# Reading a minibinder's interface with a DUF4367 protein

The starting design is a helical minibinder of 80 residues, modelled with its fourth helix lying across the strands of its target, a DUF4367 domain-containing protein from Bacillaceae. All structures and binding outcomes here are computed predictions, and none has been measured in the lab.

Target sequence: MMIYKMFIIGVLSLSIAPAAYANFDNAETQKAMFDLGYESVYDALKESNSYFKREIELPIQIPPLPFTHVLGRFNEKNGSFEIEYLNQNFSPYRITVFQKKSEIQWNENNATQTFTLNDGSKGSYFAKKPHMKSRNYFSFEKNGWKYFISVHPDVSDVITPELLVEIANSIN

Starting design: MENLSVKELELLLEVLEPVIKFKKKDDEKKVEKILKKFLKDKDDISEEVVEYMQEFSYEPLIESLELYDDVKREYLIKKS

This is the structural model for those sequences.
Amino acid sequence: MMIYKMFIIGVLSLSIAPAAYANFDNAETQKAMFDLGYESVYDALKESNSYFKREIELPIQIPPLPFTHVLGRFNEKNGSFEIEYLNQNFSPYRITVFQKKSEIQWNENNATQTFTLNDGSKGSYFAKKPHMKSRNYFSFEKNGWKYFISVHPDVSDVITPELLVEIANSIN
Amino acid sequence: MENLSVKELELLLEVLEPVIKFKKKDDEKKVEKILKKFLKDKDDISEEVVEYMQEFSYEPLIESLELYDDVKREYLIKKS
């Protein structure tokens, strides 16, 4: 923990003056995440695997962005497993996984682009217009799971639809 | 949504709460009443809130559930 925080502070100090110290304090974000039920990814996976009686399959590739925290949540009400990737108080990237049989869906009519994944299945990308503040999404199904990836608009030029296809193809 | 006021975040939470409770029919009238009240006080409503209002659905969509969680997180941060 201390080395992790020292590394992030060191990176910001090399690039940024005293304003970086004011932006480093995210105690409110950390508390908000815990109040929402987030915990270690390992503990959340255990809860999910116990509930579903099946292991969640996760992509092994992650976006090339600086993350300070990676938190997980098993949301029993929704029947979903969630991973939140944070850079201090910024949340650029989230994965949500739920069963194919779940009543929770995404609105495929809003898809702006579709892709064929390596296993022949469809991946759907949901782009917002450039002036909008809402997130971009990528969705696909694999091995009886539904995956919904959520991307903050500020990192959409890094987390492109093509990268999201690579991430989806990295499962198994 | 980092730019939204606490009042705007509270509105979005009230509007989105029926979606996360899966009680669409009974709560549609509540949401309509809330929206009419907000339209009287347009000065307090940013274009970003209007965009979210136009895109949400009463269906159990993951997009709406995620929007609720994002709004709730920002509310907790700003309230604390």

Just after a loop containing Pro60, helix 4 sets Ile62 against the target's aromatic Phe98, Trp106 and Phe148. Midway along, the binder's Glu66 and Asp70 form salt bridges with target Arg94. Near the end, its Lys72, Arg73 and Leu76 gather around Leu36 on a target helix. Binder helix 3 leans on the target loop around Lys133.

## 1. Arginine 73 to asparagine

Changing the binder's arginine 73 to asparagine makes it far less likely to bind, by the model. The arginine reaches from helix 4 to target Met33 and Leu36. Asparagine may be too short to do the same, but the mutant cannot be placed reliably, so its contacts are unknown.

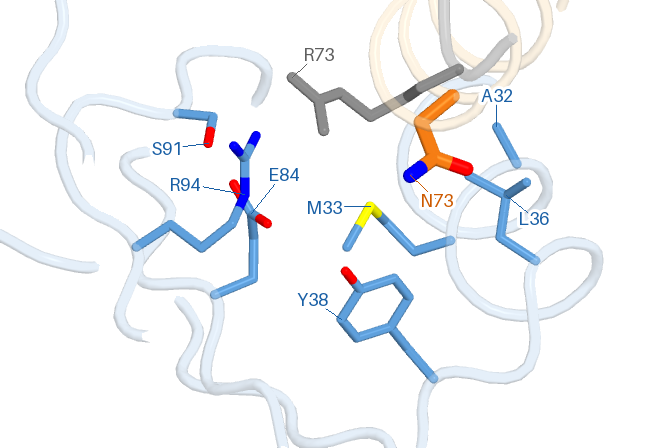
Arginine 73 to asparagine, overlaid on the earlier pose, with the old side chain gray, the new one orange and target residues including Met33, Leu36 and Glu84 blue. The close-ups each come from a single predicted structure, whose polar contacts are dashed; the discussion ignores those that don't recur across predictions.

## 2. Proline 60 to glutamate

With proline 60 changed to glutamate, the modelled interaction gets much weaker. The proline's backbone hydrogen bonds to that of target Gln105, whereas the mutant finds no dependable position. Proline restricts backbone motion, so it may hold this loop in a useful shape.

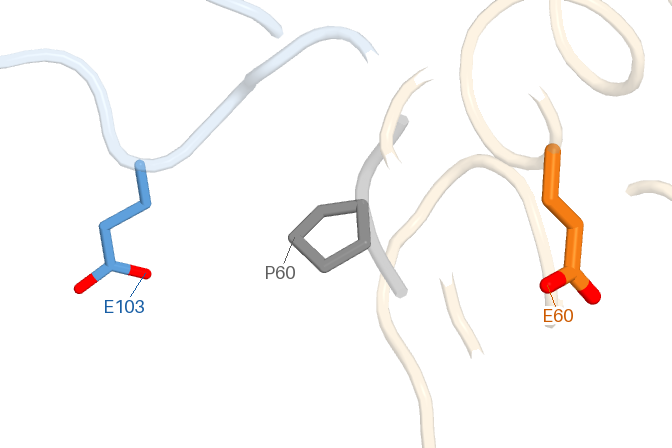
Proline 60 to glutamate, overlaid on the earlier pose, with target Glu103.

## 3. Arginine 73 to proline

The mutant taking binder arginine 73 to proline is expected to be a much weaker binder. Its placement is too uncertain to read, but the substitution removes the long side chain that lies against target Met33 and Leu36. Proline also lacks a backbone amide hydrogen and could distort helix 4.

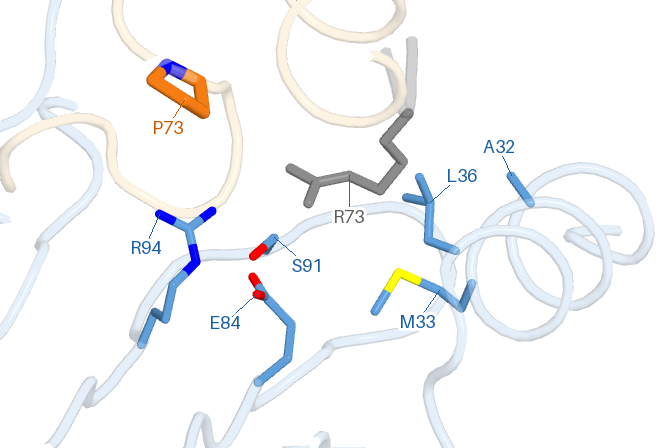
Arginine 73 to proline, overlaid on the earlier pose, with target Met33, Leu36 and Glu84.

## 4. Isoleucine 62 to leucine

Switching isoleucine 62 to leucine leaves the modelled interaction about the same. Leucine keeps target Phe98 and Phe148, trades Trp106 for Ile104 and loses a backbone hydrogen bond to Gln105. This greasy patch seems to accept either isomer. The starting design remains the running best.

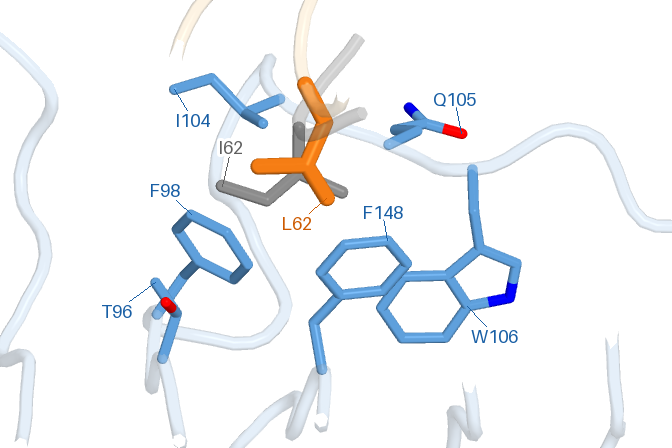
Isoleucine 62 to leucine among target Phe98, Ile104, Trp106 and Phe148.

## 5. Leucine 76 to serine

Changing leucine 76 to serine, late in helix 4, makes the design more likely to bind, by the model. Leucine touches target Ala32 and Leu36, while the smaller serine keeps only Leu36, and the binder shifts. Binder Glu2 and Lys24 gain hydrogen bonds to target His152 and Asn78 respectively, while binder Ile62 loses its backbone bond to target Gln105.

The local contacts do not explain the gain, though less bulk may let the whole binder settle differently. This mutant becomes the running best, and Ser76 is carried forward.

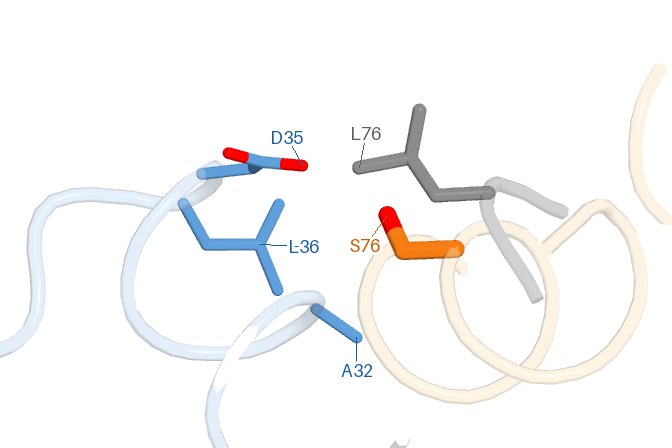
Leucine 76 to serine beside target Ala32, Asp35 and Leu36.

## 6. Leucine 65 to tryptophan

The modelled interaction gets far weaker on changing leucine 65 to tryptophan. Both side chains reach from helix 4 to target Asn78 and Ile104. Elsewhere, helix 3 gains contacts with target Lys133, but binder Pro60 leaves target Asn107 and binder Glu63 loses its salt bridge to target Lys128. The large ring may fit only at a cost to other parts of the interface.

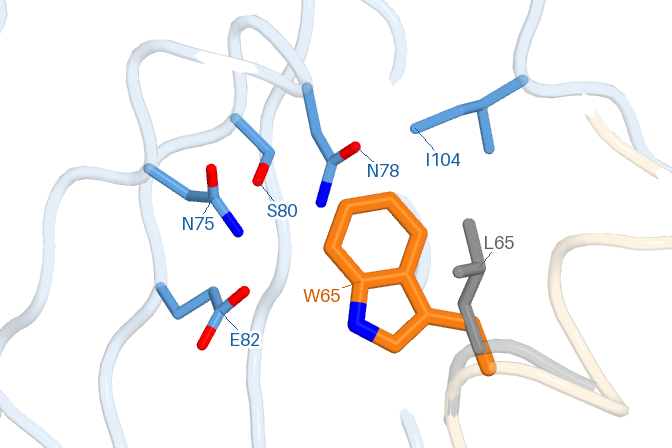
Leucine 65 to tryptophan near target Asn78, Glu82 and Ile104.

## 7. Proline 60 to glutamate, with Ser76

On the Ser76 design, proline 60 to glutamate is expected to give a much weaker binder. Here the proline rests against target Asn107, and the mutant again has no trustworthy placement. Proline appears to matter even though its partner has changed, which fits a role in shaping the loop.

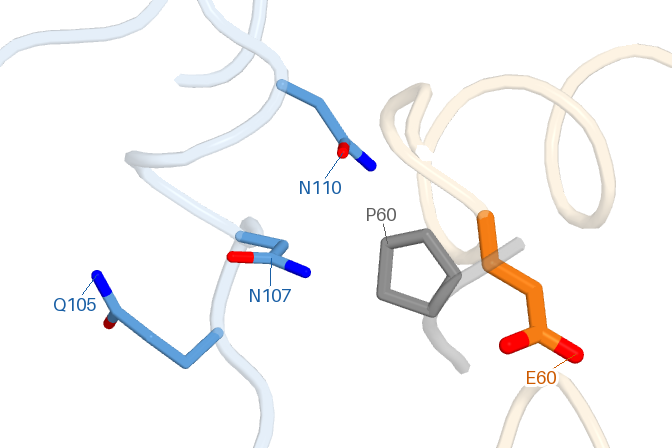
Proline 60 to glutamate, overlaid on the earlier pose, with target Gln105, Asn107 and Asn110.

## 8. Glutamate 66 to arginine

Turning glutamate 66 to arginine makes the design less likely to bind, by the model. The glutamate pairs with target Arg94, hydrogen bonds to Thr96 and lies against Tyr137 and Phe148. Arginine touches target Glu82 but brings positive charge close to the target's own Arg73 and Arg94, and the binder sits differently. Repulsion replacing attraction is a likely cause.

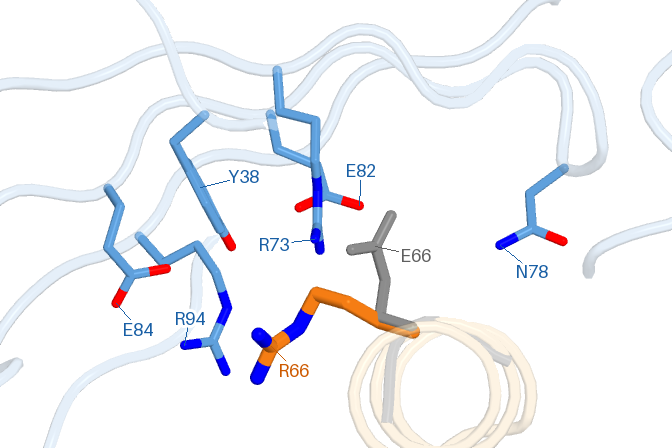
Glutamate 66 to arginine, with the old binder overlaid on the new pose, near target Arg73, Glu82 and Arg94.

## 9. Arginine 73 to phenylalanine

When binder arginine 73 goes to phenylalanine, the modelled interaction gets weaker. In the running best, the arginine touches target Met33 and Ser91 and forms a salt bridge with Glu84. The ring nestles among target Thr29, Ala32, Met33, Leu36 and Asn89, but that packing apparently cannot make up for the lost charge. Asparagine, proline and phenylalanine all lack arginine's combination of reach and a positive tip.

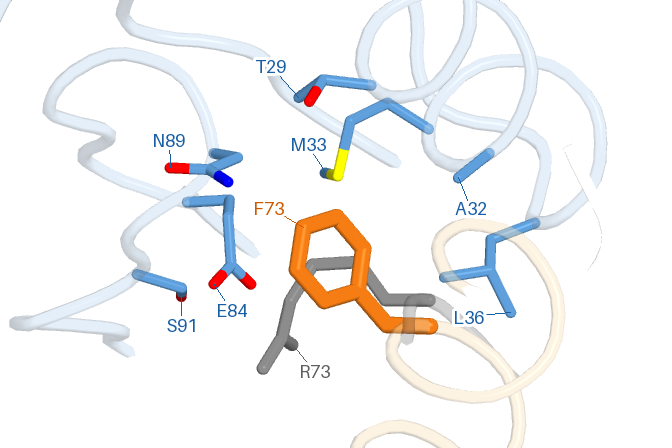
Arginine 73 to phenylalanine among target Thr29, Met33, Leu36, Glu84 and Asn89.

## 10. Lysine 72 to arginine

The lysine 72 to arginine mutant is far less likely to bind, by the model. Either side chain reaches from helix 4 to target Leu36, but arginine's broader charged group also comes near target Arg73. Binder Pro60 and Ile62 lose touch with target Asn107 and Gln105 respectively. Repulsion may contribute, suggesting that the exact location of a charge matters.

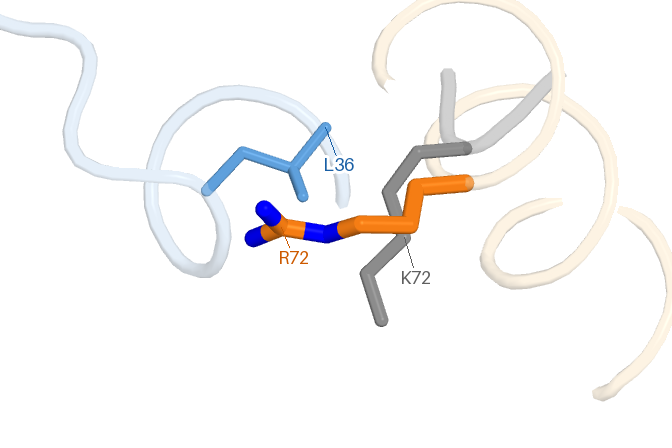
Lysine 72 to arginine beside target Leu36.

## 11. Isoleucine 77 to serine

A much weaker binder is expected from changing isoleucine 77 to serine. Isoleucine rests on target Asn89, whereas serine only grazes Ala32. The binder shifts, losing contacts that include the salt bridge from its Glu63 to target Lys128. The larger side chain may brace this end of helix 4.

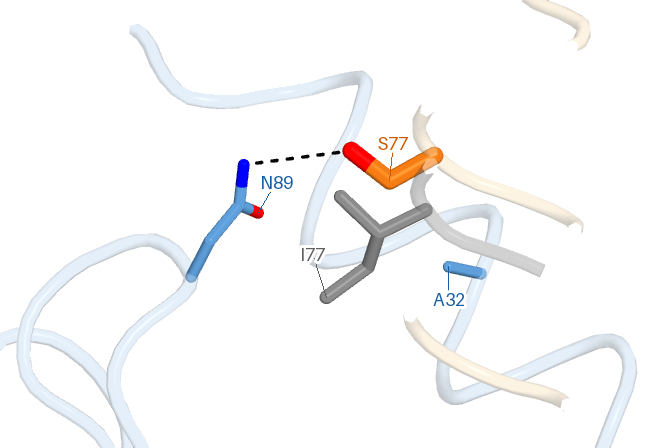
Isoleucine 77 to serine with target Ala32 and Asn89.

## 12. Glutamate 66 to aspartate

Shortening glutamate 66 to aspartate makes the modelled interaction stronger. Aspartate keeps the salt bridge to target Arg94 and the packing against Tyr137 and Phe148, while its hydrogen bonding moves from Thr96 to Tyr137 and Ser150. Elsewhere, binder Glu51 gains a salt bridge to target Lys133, and binder Asp69 loses one to target Arg94.

The shorter acid seems to fit these polar groups better while preserving the charge. Asp66 joins Ser76 in the running best.

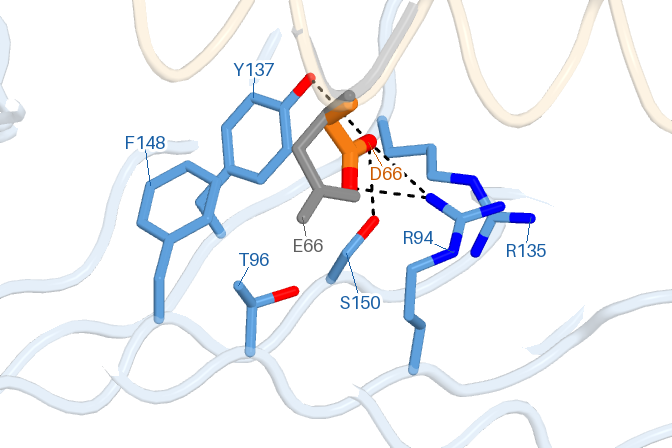
Glutamate 66 to aspartate among target Arg94, Thr96, Tyr137 and Ser150.

## 13. Proline 60 to glutamate, with Asp66 and Ser76

In this background, proline 60 to glutamate leaves the design much less likely to bind, by the model. Proline sits against target Asn107, but glutamate merely brushes Asn107 and Asn110. The binder moves, and its Asp66 loses contact with target Phe148. This again suggests that the loop helps position helix 4.

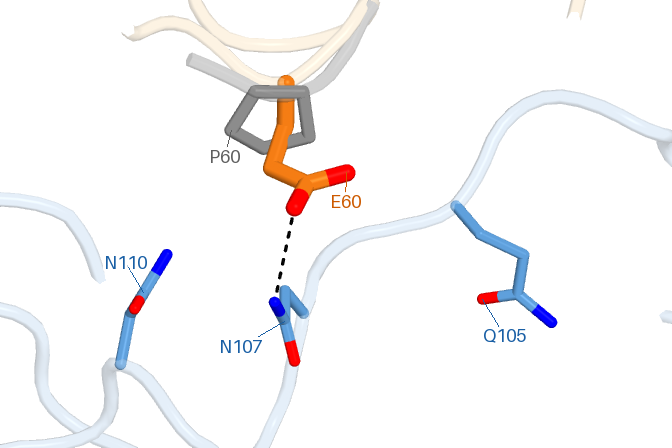
Proline 60 to glutamate near target Gln105, Asn107 and Asn110.

## 14. Aspartate 66 to isoleucine

With aspartate 66 changed to isoleucine, the modelled interaction gets far weaker. Isoleucine still touches target Tyr137, Phe148 and Ser150, but its side chain can form neither hydrogen bonds nor a salt bridge to Arg94. Binder Asp70 loses its pairing with that arginine too. Despite the aromatic neighbours, the site appears to need an acid.

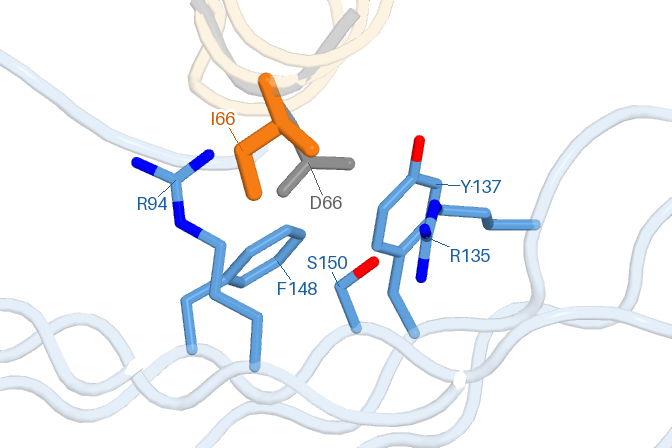
Aspartate 66 to isoleucine among target Arg94, Tyr137, Phe148 and Ser150.

## 15. Glutamate 51 to aspartate

The glutamate 51 to aspartate mutant is about as likely to bind as the running best, by the model. Glutamate reaches from helix 3 to form a salt bridge with target Lys133, which aspartate hardly touches. That bridge therefore seems to add little, perhaps because other helix 3 residues also engage the lysine. Glu51 stays.

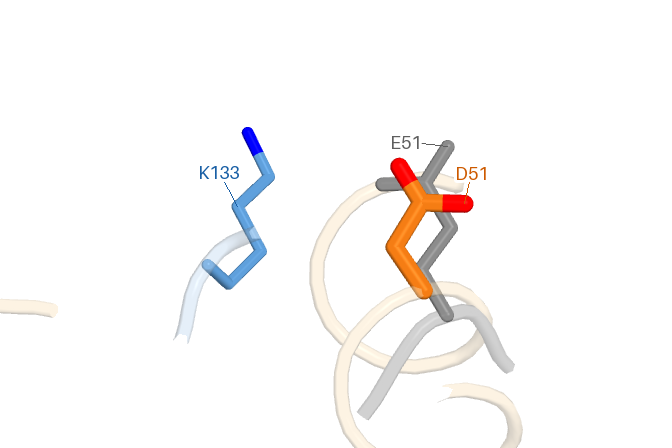
Glutamate 51 to aspartate beside target Lys133.

## 16. Isoleucine 62 to glutamine

After changing isoleucine 62 to glutamine, the design is expected to be a far weaker binder. Glutamine retains target Phe98, Ile104 and Phe148 but loses Gln105 and Trp106. Leucine has those same partners in mutant 4 without a penalty, so the likelier problem is a polar amide in a hydrophobic patch.

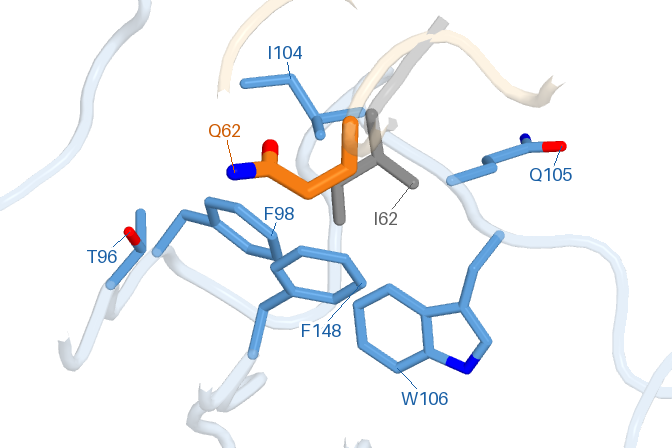
Isoleucine 62 to glutamine among target Phe98, Ile104, Trp106 and Phe148.

## The final design

The overall best carries leucine 76 to serine and glutamate 66 to aspartate. It is expected to be a much stronger binder than the starting design, and its interface is predicted with confidence.

Final sequence: MENLSVKELELLLEVLEPVIKFKKKDDEKKVEKILKKFLKDKDDISEEVVEYMQEFSYEPLIESLDLYDDVKREYSIKKS

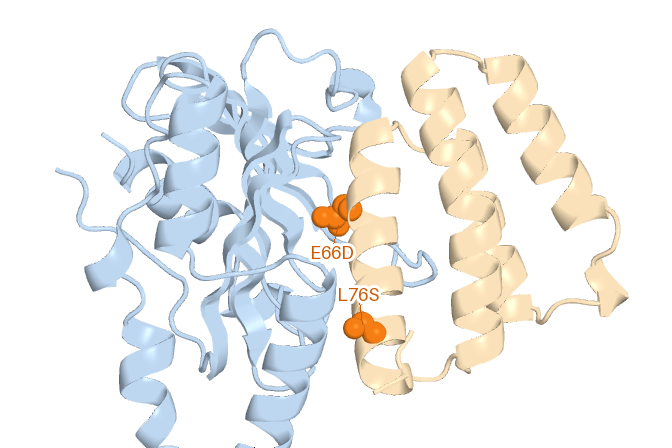
The whole final complex, with the target pale blue, the binder pale orange and the substituted Asp66 and Ser76 side chains as orange spheres.

## What this target wants

The predictions favor an interface carried by helix 4, with proline at binder position 60 leading into it. Position 62 needs a hydrophobic side chain, isoleucine or leucine, against target Phe98 and Phe148. Position 66 needs an acid, preferably aspartate, facing target Arg94, Tyr137 and Ser150. Further along, the favored binder residues are lysine at 72, arginine at 73 near target Glu84, a small serine at 76 and isoleucine at 77. Position 51 accepts either acid.

By the same predictions, the binder should avoid glutamate at 60, a polar amide at 62, tryptophan's bulk in place of leucine at 65, and a positive or greasy side chain at 66. Toward the end of the helix, the choices to avoid are arginine at 72, asparagine, proline or phenylalanine at 73, and serine at 77.